# Nanobody variants against a Saprospiraceae phage protein

The target is a phage protein from a Saprospiraceae bacterium: MKEPKLFEKAIDWAKKKGFSNIKANTEDYETPVKFARDGEEDQPFIPDITATRLGSKNYVEIALKTDDTARRVSKWKLLSTLAAMKSGKLFLLAPKGHKAFTVDLIKKHHINATVESI

The starting binder is a nanobody, numbered sequentially along its chain: QVKLEESGGGLVQAGGSLRLSCAASERSDNVLSMAWFRQAPGAEREFVAVIDWSTGTPYYADSVKGRFTISRDNAKVTVYLQMNNLKREDTAVYFCAVLLRIITGGDLGLYAYWGQGTQVTVSS

This is the structural model for those sequences.
């Protein structure tokens, strides 16, 4: 579970970039639509933030270092695909110390996403 | 220009089943994924299911998990949606979508195309 302060920074980032209709997996926001794989109904993928801009559907994820990258890579590939279908993008927001890891990870796994600092 | 042909919609009683099909006029090796979305009157178009083309791995919206199954025929470049235990809230126009990966001049292009939609109506 990501810290509320990180969500505050990410939501502020989205507002400054002109996004609207913000949903977020944090208190006081409507939870984004969840995604499930077959037989993994107890472990849904829940986007951190969804938002719209000029009719596009966008996903915004807080990108932190972890030891388990396989599940996160699967999630980000899915979100990147869904965004592209709706003329939007996947944004990966990296706090201080997390950006280089995130850039390397999406390069290694060929994930179409935009990485930005927060 | 990519053409998507949806079929299989119709009227069905609650608790019933329907199977949707969508064939894409595209090379299978250009396809990254195919998906189903739906739109009820007065609502936004919402995600239903997507299948990764290379692996066949399916993903579902939480509202349809356990009831809907997405599958593919790679050779026919066709995606299917098996809809079981249909509820009145499943009533919508169902749209097929395809995401293509095309490399031109060494650059990767991602292109999304949509079908015209097929009506699914669930009656009590």
């Amino acid at each position: 579970m990501k810290e509320p302060k990180l969500f505050e920074k990410a939501i502020d980032w989205a507002k400054k970039k002109g996004f609207s209709n913000i949903k977020a997996n944090t208190e006081d926001y409507e939870t984004p639509v969840k995604f499930a794989r077959d037989g993994e109904e107890d472990q849904p993928f829940i986007p951190d933030i969804t938002a719209t801009r000029l009719g596009s559907k966008n996903y915004v994820e807080i990108a932190l270092k972890t030891d388990d990258t396989a599940r996160r890579v699967s999630k980000w590939k899915l979100l990147s695909t869904l965004a592209a279908m709706k003329s939007g993008k996947l944004f990966l927001l990296a706090p201080k110390g997390h950006k280089a890891f995130t850039v390397d990870l999406i390069k290694k796994h060929h994930i179409n996403a935009t990485v930005e600092s927060i | 220009q990519v053409k998507l042909e949806e079929s299989g919609g119709g009227l069905v009683q609650a608790g019933g089943s329907l199977r949707l099909s969508c064939a894409a006029s595209e090379r299978s090796d250009n396809v990254l994924s195919m998906a189903w979305f739906r739109q009820a009157p007065g609502a936004e178009r919402e995600f239903v299911a997507v299948i990764d083309w290379s692996t066949g791995t399916p993903y579902y919206a939480d509202s349809v998990k356990g009831r809907f199954t997405i599958s593919r025929d790679n050779a026919k470049v066709t995606v299917y949606l098996q809809m079981n235990n249909l509820k009145r809230e499943d009533t919508a126009v169902y749209f097929c979508a395809v995401l293509l990966r095309i490399i031109t001049g060494g650059d990767l292009g991602l292109y999304a195309y949509w079908g015209q939609g097929t009506q699914v109506t669930v009656s009590s």

All structures and effects of sequence changes described here are computed predictions, not measurements.

## 1. Leu99 to Phe

Binder Leu99, in CDR3, packs against Thr81, Ala84 and Met85 on a target helix. The Phe99 variant is predicted to bind less strongly than the starting design. It has no reliable modelled pose, but a rigid ring may fit this patch less well than leucine does.

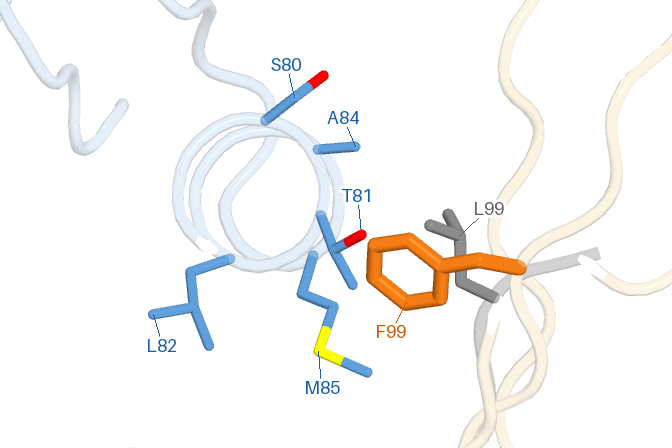
Leu99 to Phe near Thr81, Ala84 and Met85, with the old side chain gray, the new one orange and target residues blue. In every panel, a dashed line is a polar contact in that particular model; the text goes by what most predictions agree on, which may be fewer bonds.

## 2. Leu99 to Asn

Asparagine puts a polar amide of about leucine's size against the same three target residues. With this substitution, the binder is expected to bind more weakly. Its placement is uncertain, though an amide would plausibly lose water here without finding good hydrogen-bond partners.

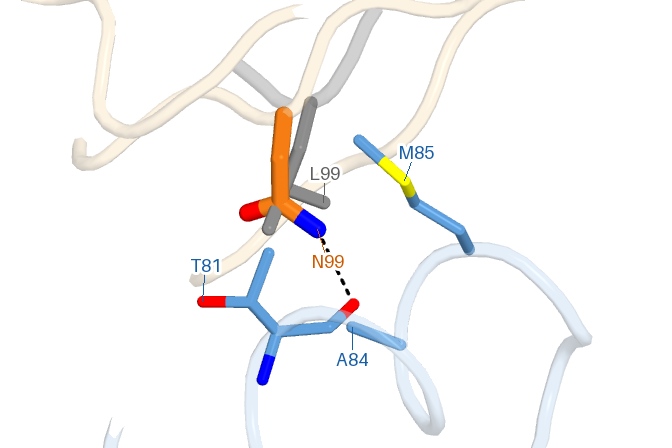
Leu99 to Asn, with target Thr81, Ala84 and Met85.

## 3. Ser33 to Leu

Binder Ser33, in CDR1, only grazes target Thr81 and Met85. Predicted affinity for the Leu33 variant goes down. No dependable contacts emerge, and there may simply be too little room for a larger side chain.

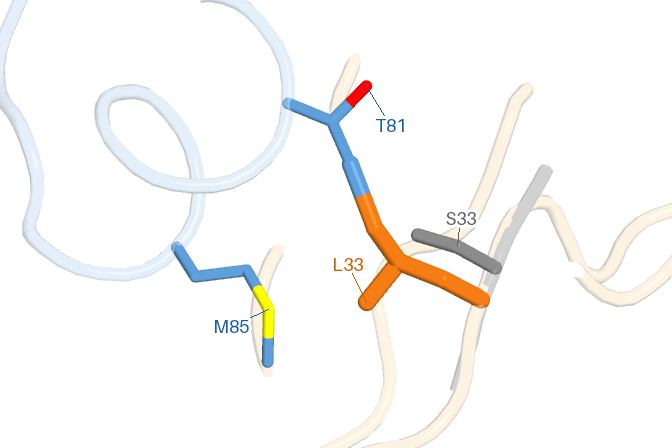
Ser33 to Leu, with target Thr81 and Met85.

## 4. Tyr59 to Val

Binder Tyr59, in CDR2, lies against target Arg37, Phe45 and Leu78, linking a strand, a loop and a helix. Introducing valine lowers predicted affinity. The complex is poorly defined, but valine is probably too short to span these three residues.

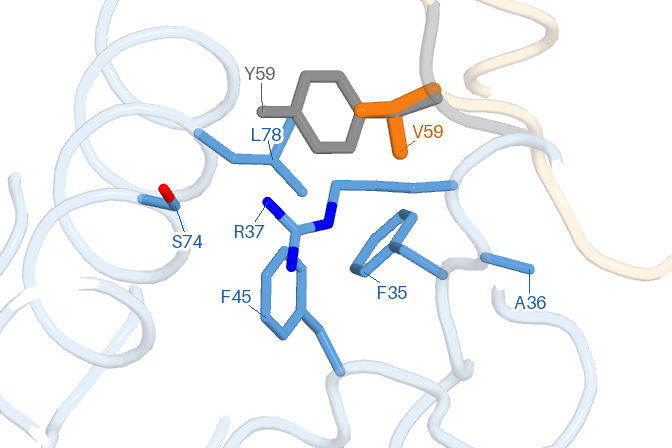
Tyr59 to Val, with target residues including Arg37, Phe45 and Leu78.

## 5. Ser33 to Arg

A long, positively charged side chain replaces the binder serine that brushes target Thr81 and Met85. According to the prediction, this variant binds worse than the best design so far, still the starting sequence. Its pose is unresolved. Since uncharged leucine also loses ground, bulk may be the shared problem.

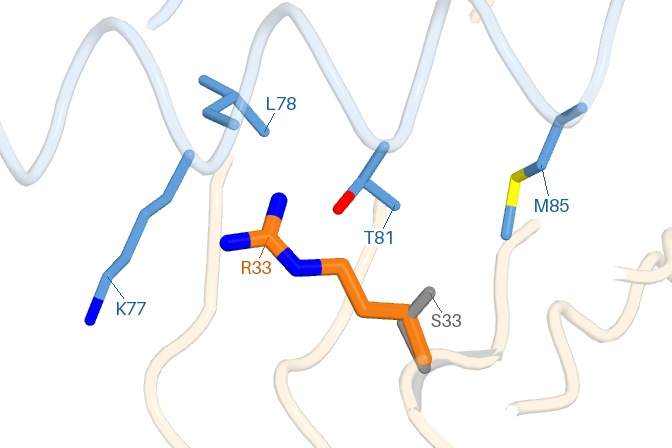
Ser33 to Arg, overlaid on the earlier pose, with target Lys77, Leu78, Thr81 and Met85.

## 6. Ser33 to Glu

Glutamate brings a negative charge to the same light contact with target Thr81 and Met85. The binder's predicted grip loosens, and no clear pose results. Nonpolar, positive and negative replacements all do worse, which points to size more than charge.

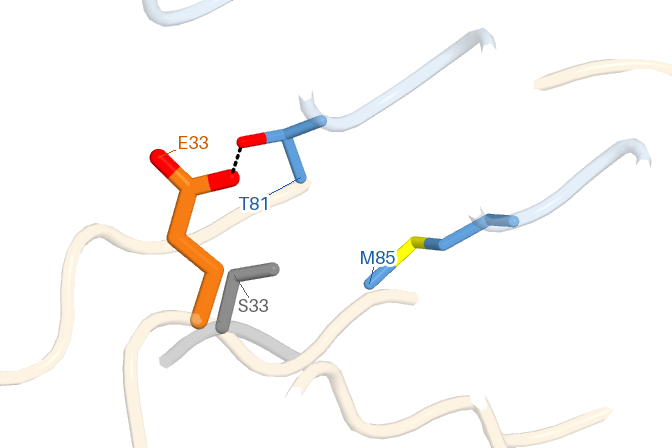
Ser33 to Glu, with target Thr81 and Met85.

## 7. Leu99 to Ser

A small hydroxyl side chain replaces the binder leucine resting on target Thr81, Ala84 and Met85. This variant is predicted to bind much less strongly. Its contacts cannot be assigned, but serine likely leaves most of the largely nonpolar patch uncovered.

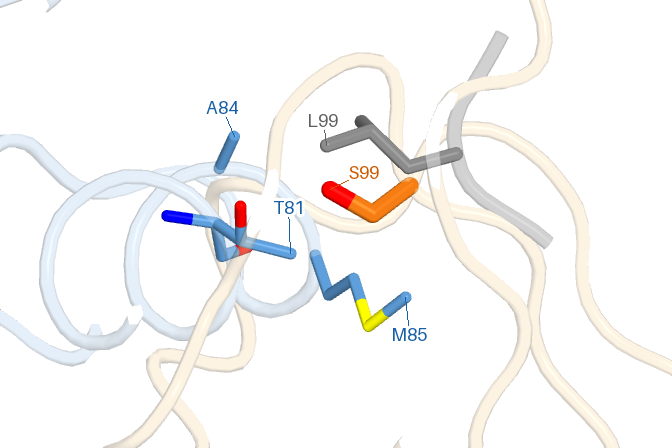
Leu99 to Ser, overlaid on the earlier pose, with target Thr81, Ala84 and Met85.

## 8. Tyr59 to Gly and Leu99 to Asn

Binder Tyr59 touches target Arg37, Phe45 and Leu78, while Leu99 touches Thr81, Ala84 and Met85. With both substitutions, the binder is expected to bind less strongly. The pose is uncertain, and packing is probably lost at both sites. Asn99 is unfavorable on its own, so the cost of Gly59 cannot be separated out.

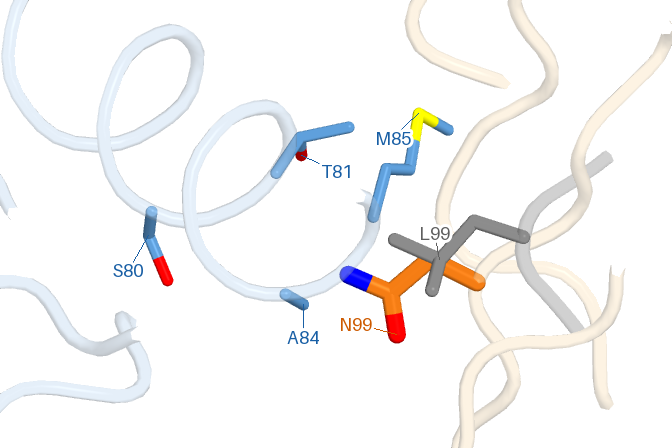
Leu99 to Asn in the double variant, with target Ser80, Thr81, Ala84 and Met85.

## 9. Ser33 to Tyr and Ala112 to Met

Binder Ser33 skims target Thr81 and Met85, and Ala112, in CDR3, packs against Met85. Predicted affinity for the double variant falls, with no trustworthy pose. Both substitutions add bulk around the same methionine, so crowding is plausible, but neither can be singled out.

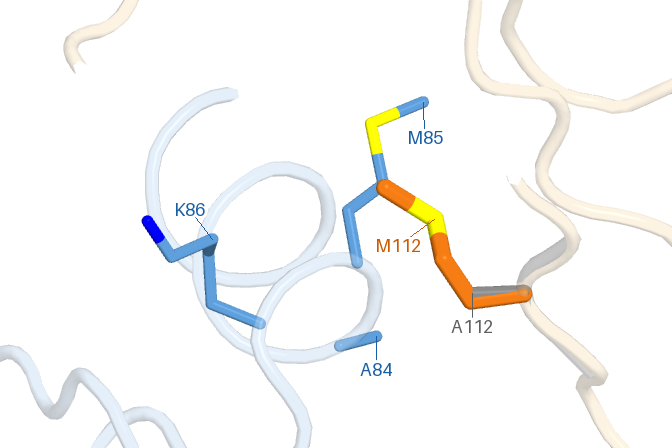
Ala112 to Met in the double variant, overlaid on the earlier pose, with target Ala84, Met85 and Lys86.

## 10. Ala35 to Pro

Binder Ala35, at the end of CDR1, also sits against target Met85. Introducing proline reduces predicted affinity and leaves the binding mode unclear. Proline restricts the backbone and lacks an amide hydrogen, so it may distort the strand that supports this contact.

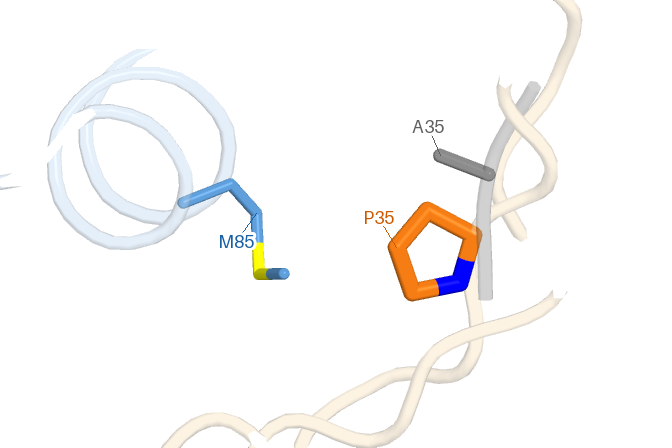
Ala35 to Pro, with target Met85.

## 11. Ala112 to Tyr

An aromatic ring replaces the binder methyl group that touches target Met85. The prediction has this variant binding worse than the best design so far. No firm pose is available, but this result and the variant containing Met112 are both consistent with a tight space.

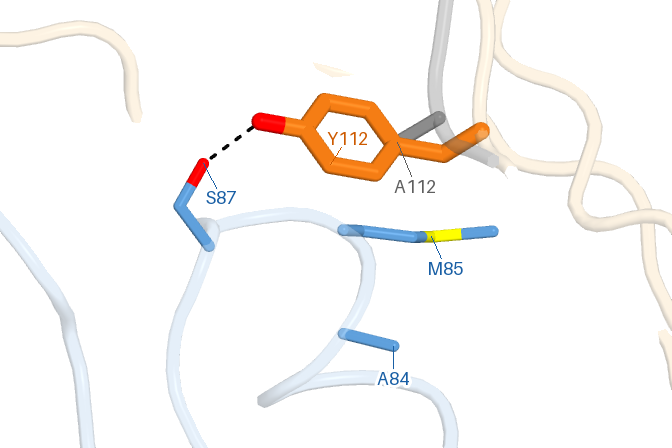
Ala112 to Tyr, with target Ala84, Met85 and Ser87.

## 12. Val50 to Glu

Binder Val50, in CDR2, packs against Leu82 on the target helix. With glutamate here, the predicted grip is much looser. The model does not settle on a pose. A likely reason is the high cost of burying a carboxylate against a leucine.

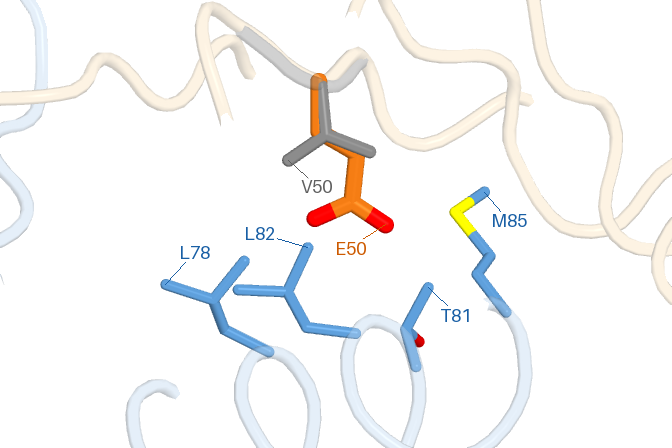
Val50 to Glu, overlaid on the earlier pose, with target Leu78, Thr81, Leu82 and Met85.

## 13. Tyr59 to Ile

Isoleucine, one carbon larger than valine, replaces the binder ring that contacts target Arg37, Phe45 and Leu78. This variant is predicted to bind less strongly. Its contacts are undetermined, but the two branched replacements suggest that hydrophobicity alone cannot match tyrosine's reach and flat face.

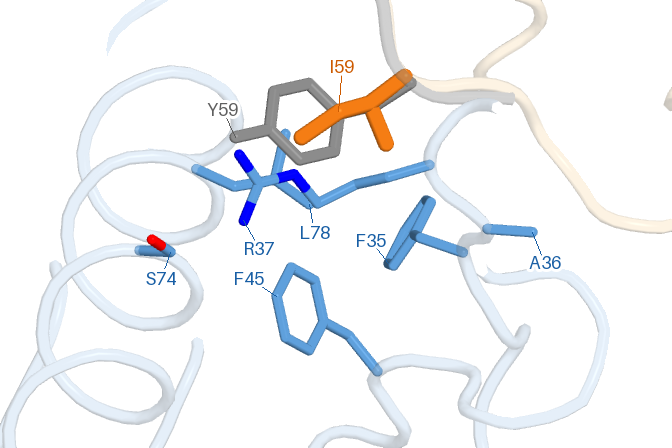
Tyr59 to Ile, with target residues including Arg37, Phe45 and Leu78.

## 14. Leu99 to Gly

Glycine removes the binder side chain that covers target Thr81, Ala84 and Met85. The edited binder is expected to bind far more weakly, and it cannot be placed reliably. Glycine and serine cost more than asparagine or phenylalanine, suggesting that filling this space matters most and that leucine's shape and nonpolar surface complete the fit.

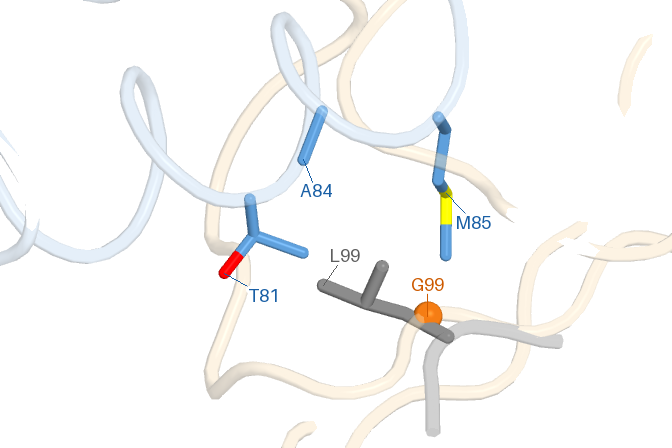
Leu99 to Gly, overlaid on the earlier pose, with target Thr81, Ala84 and Met85.

## 15. Leu110 to Glu

Binder Leu110, in CDR3, packs against Asn112 in a target loop. Predicted affinity for the Glu110 variant goes up, making it the best design so far. Glu110 forms a hydrogen bond with target Asn112. A carboxylate can accept a hydrogen bond from asparagine's amide, which leucine's side chain cannot, and this probably explains the gain.

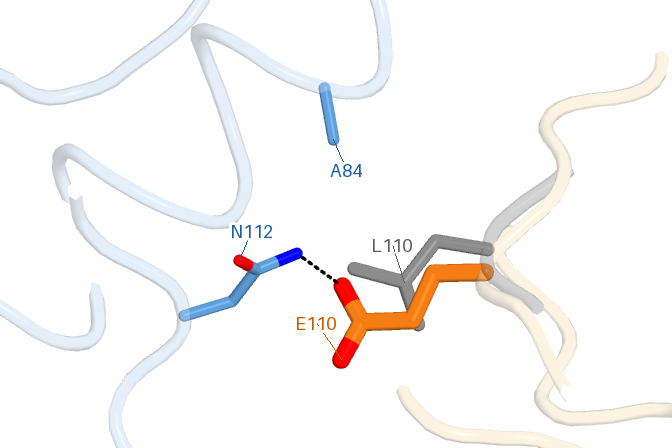
Leu110 to Glu, with target Ala84 and Asn112.

## 16. Leu32 to Tyr and Pro58 to Tyr

In the Glu110 design, binder Leu32 in CDR1 has no consistent target contact, and Pro58 in CDR2 rests against target Asp38. Introducing both tyrosines greatly raises predicted affinity, and both are carried forward.

Tyr32 only brushes target Lys77 and Thr81. Tyr58 packs against Asp38 and hydrogen-bonds to it, both backbone to backbone and through a further bond. Nearby, binder Thr57 gains packing on target Arg37, Tyr59 on Ala36, and Val50 on Leu82 (a contact also seen at the start), while Lys65 loses its contact with Ala36. Replacing proline frees a backbone amide and may help CDR2 pair with the end of the target's strand, although this variant cannot divide the credit between the two substitutions.

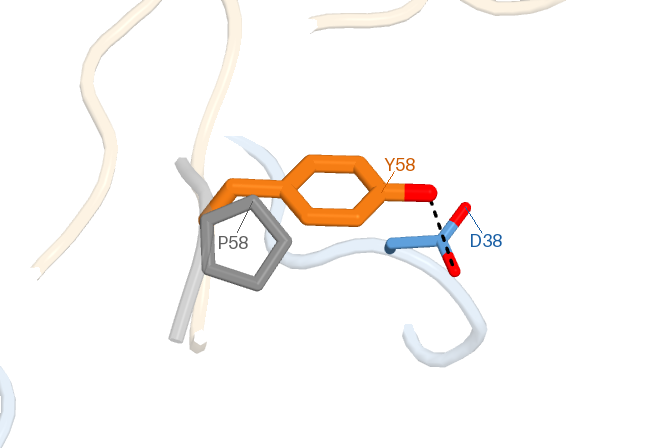
Pro58 to Tyr in the double variant, with target Asp38.

## 17. Tyr58 to Ala

In the design carrying Tyr32, Tyr58 and Glu110, binder Tyr58 packs against target Asp38 and hydrogen-bonds to it. According to the prediction, the Ala58 variant binds better than the best design so far, so alanine is kept.

Ala58 retains the backbone-to-backbone bond with Asp38 and gives up the other interactions. Binder Lys65 regains target Ala36, Tyr59 and Tyr60 stop packing against it, and Tyr60 loses a hydrogen bond to target Glu41. The ring at position 58 is evidently dispensable, which suggests that the backbone is what counts there. The contacts do not explain why alanine does better.

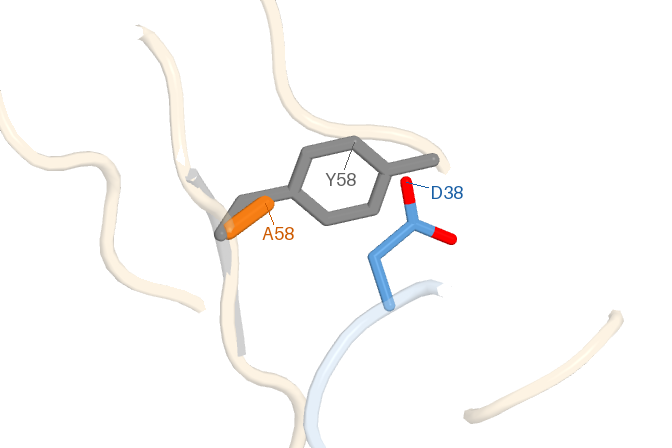
Tyr58 to Ala, with target Asp38.

## The best design and what the target favors

The best design overall carries Leu32 to Tyr, Pro58 to Ala and Leu110 to Glu. It has a confidently modelled interface and is predicted to bind far more strongly than the starting nanobody.

Its sequence is: QVKLEESGGGLVQAGGSLRLSCAASERSDNVYSMAWFRQAPGAEREFVAVIDWSTGTAYYADSVKGRFTISRDNAKVTVYLQMNNLKREDTAVYFCAVLLRIITGGDLGEYAYWGQGTQVTVSS

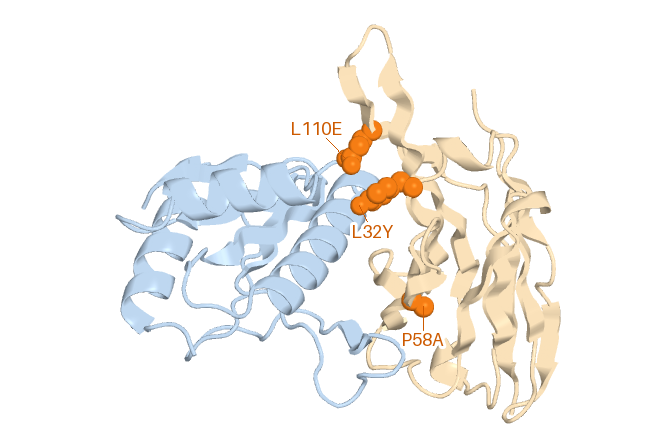
The final complex, with the target pale blue, the binder pale orange and side chains that differ from the start as orange spheres.

The predictions favor a close, nonpolar fit around the target helix. Target Met85 is surrounded by binder Ala35, Phe37, Leu99, Ala112 and Trp114, while target Leu82 meets Phe47 and Val50. Binder Arg45 and Trp114 add hydrogen bonds to Lys86 and Met85, respectively. The framework residues among these are untested by substitution.

Along the target's strand and the loop after it, the predictions favor backbone pairing, from binder Tyr60 to Ala36 and from Ala58 to Asp38, with tyrosine at binder position 59 spanning Arg37, Phe45 and Leu78. Near target Asn112 they favor a polar partner: binder Glu110 bonds to it, and Arg101 bonds to the backbone of target His110. Binder Tyr32 is retained, but its own contribution is unknown.

The predictions therefore support keeping binder position 99 a leucine, position 50 nonpolar, and positions 33, 35, 58 and 112 small. They argue against shrinking residue 99 or charging residue 50, the costliest changes seen, and against adding bulk beside target Met85, removing the ring at 59, or placing proline at 35 and probably 58.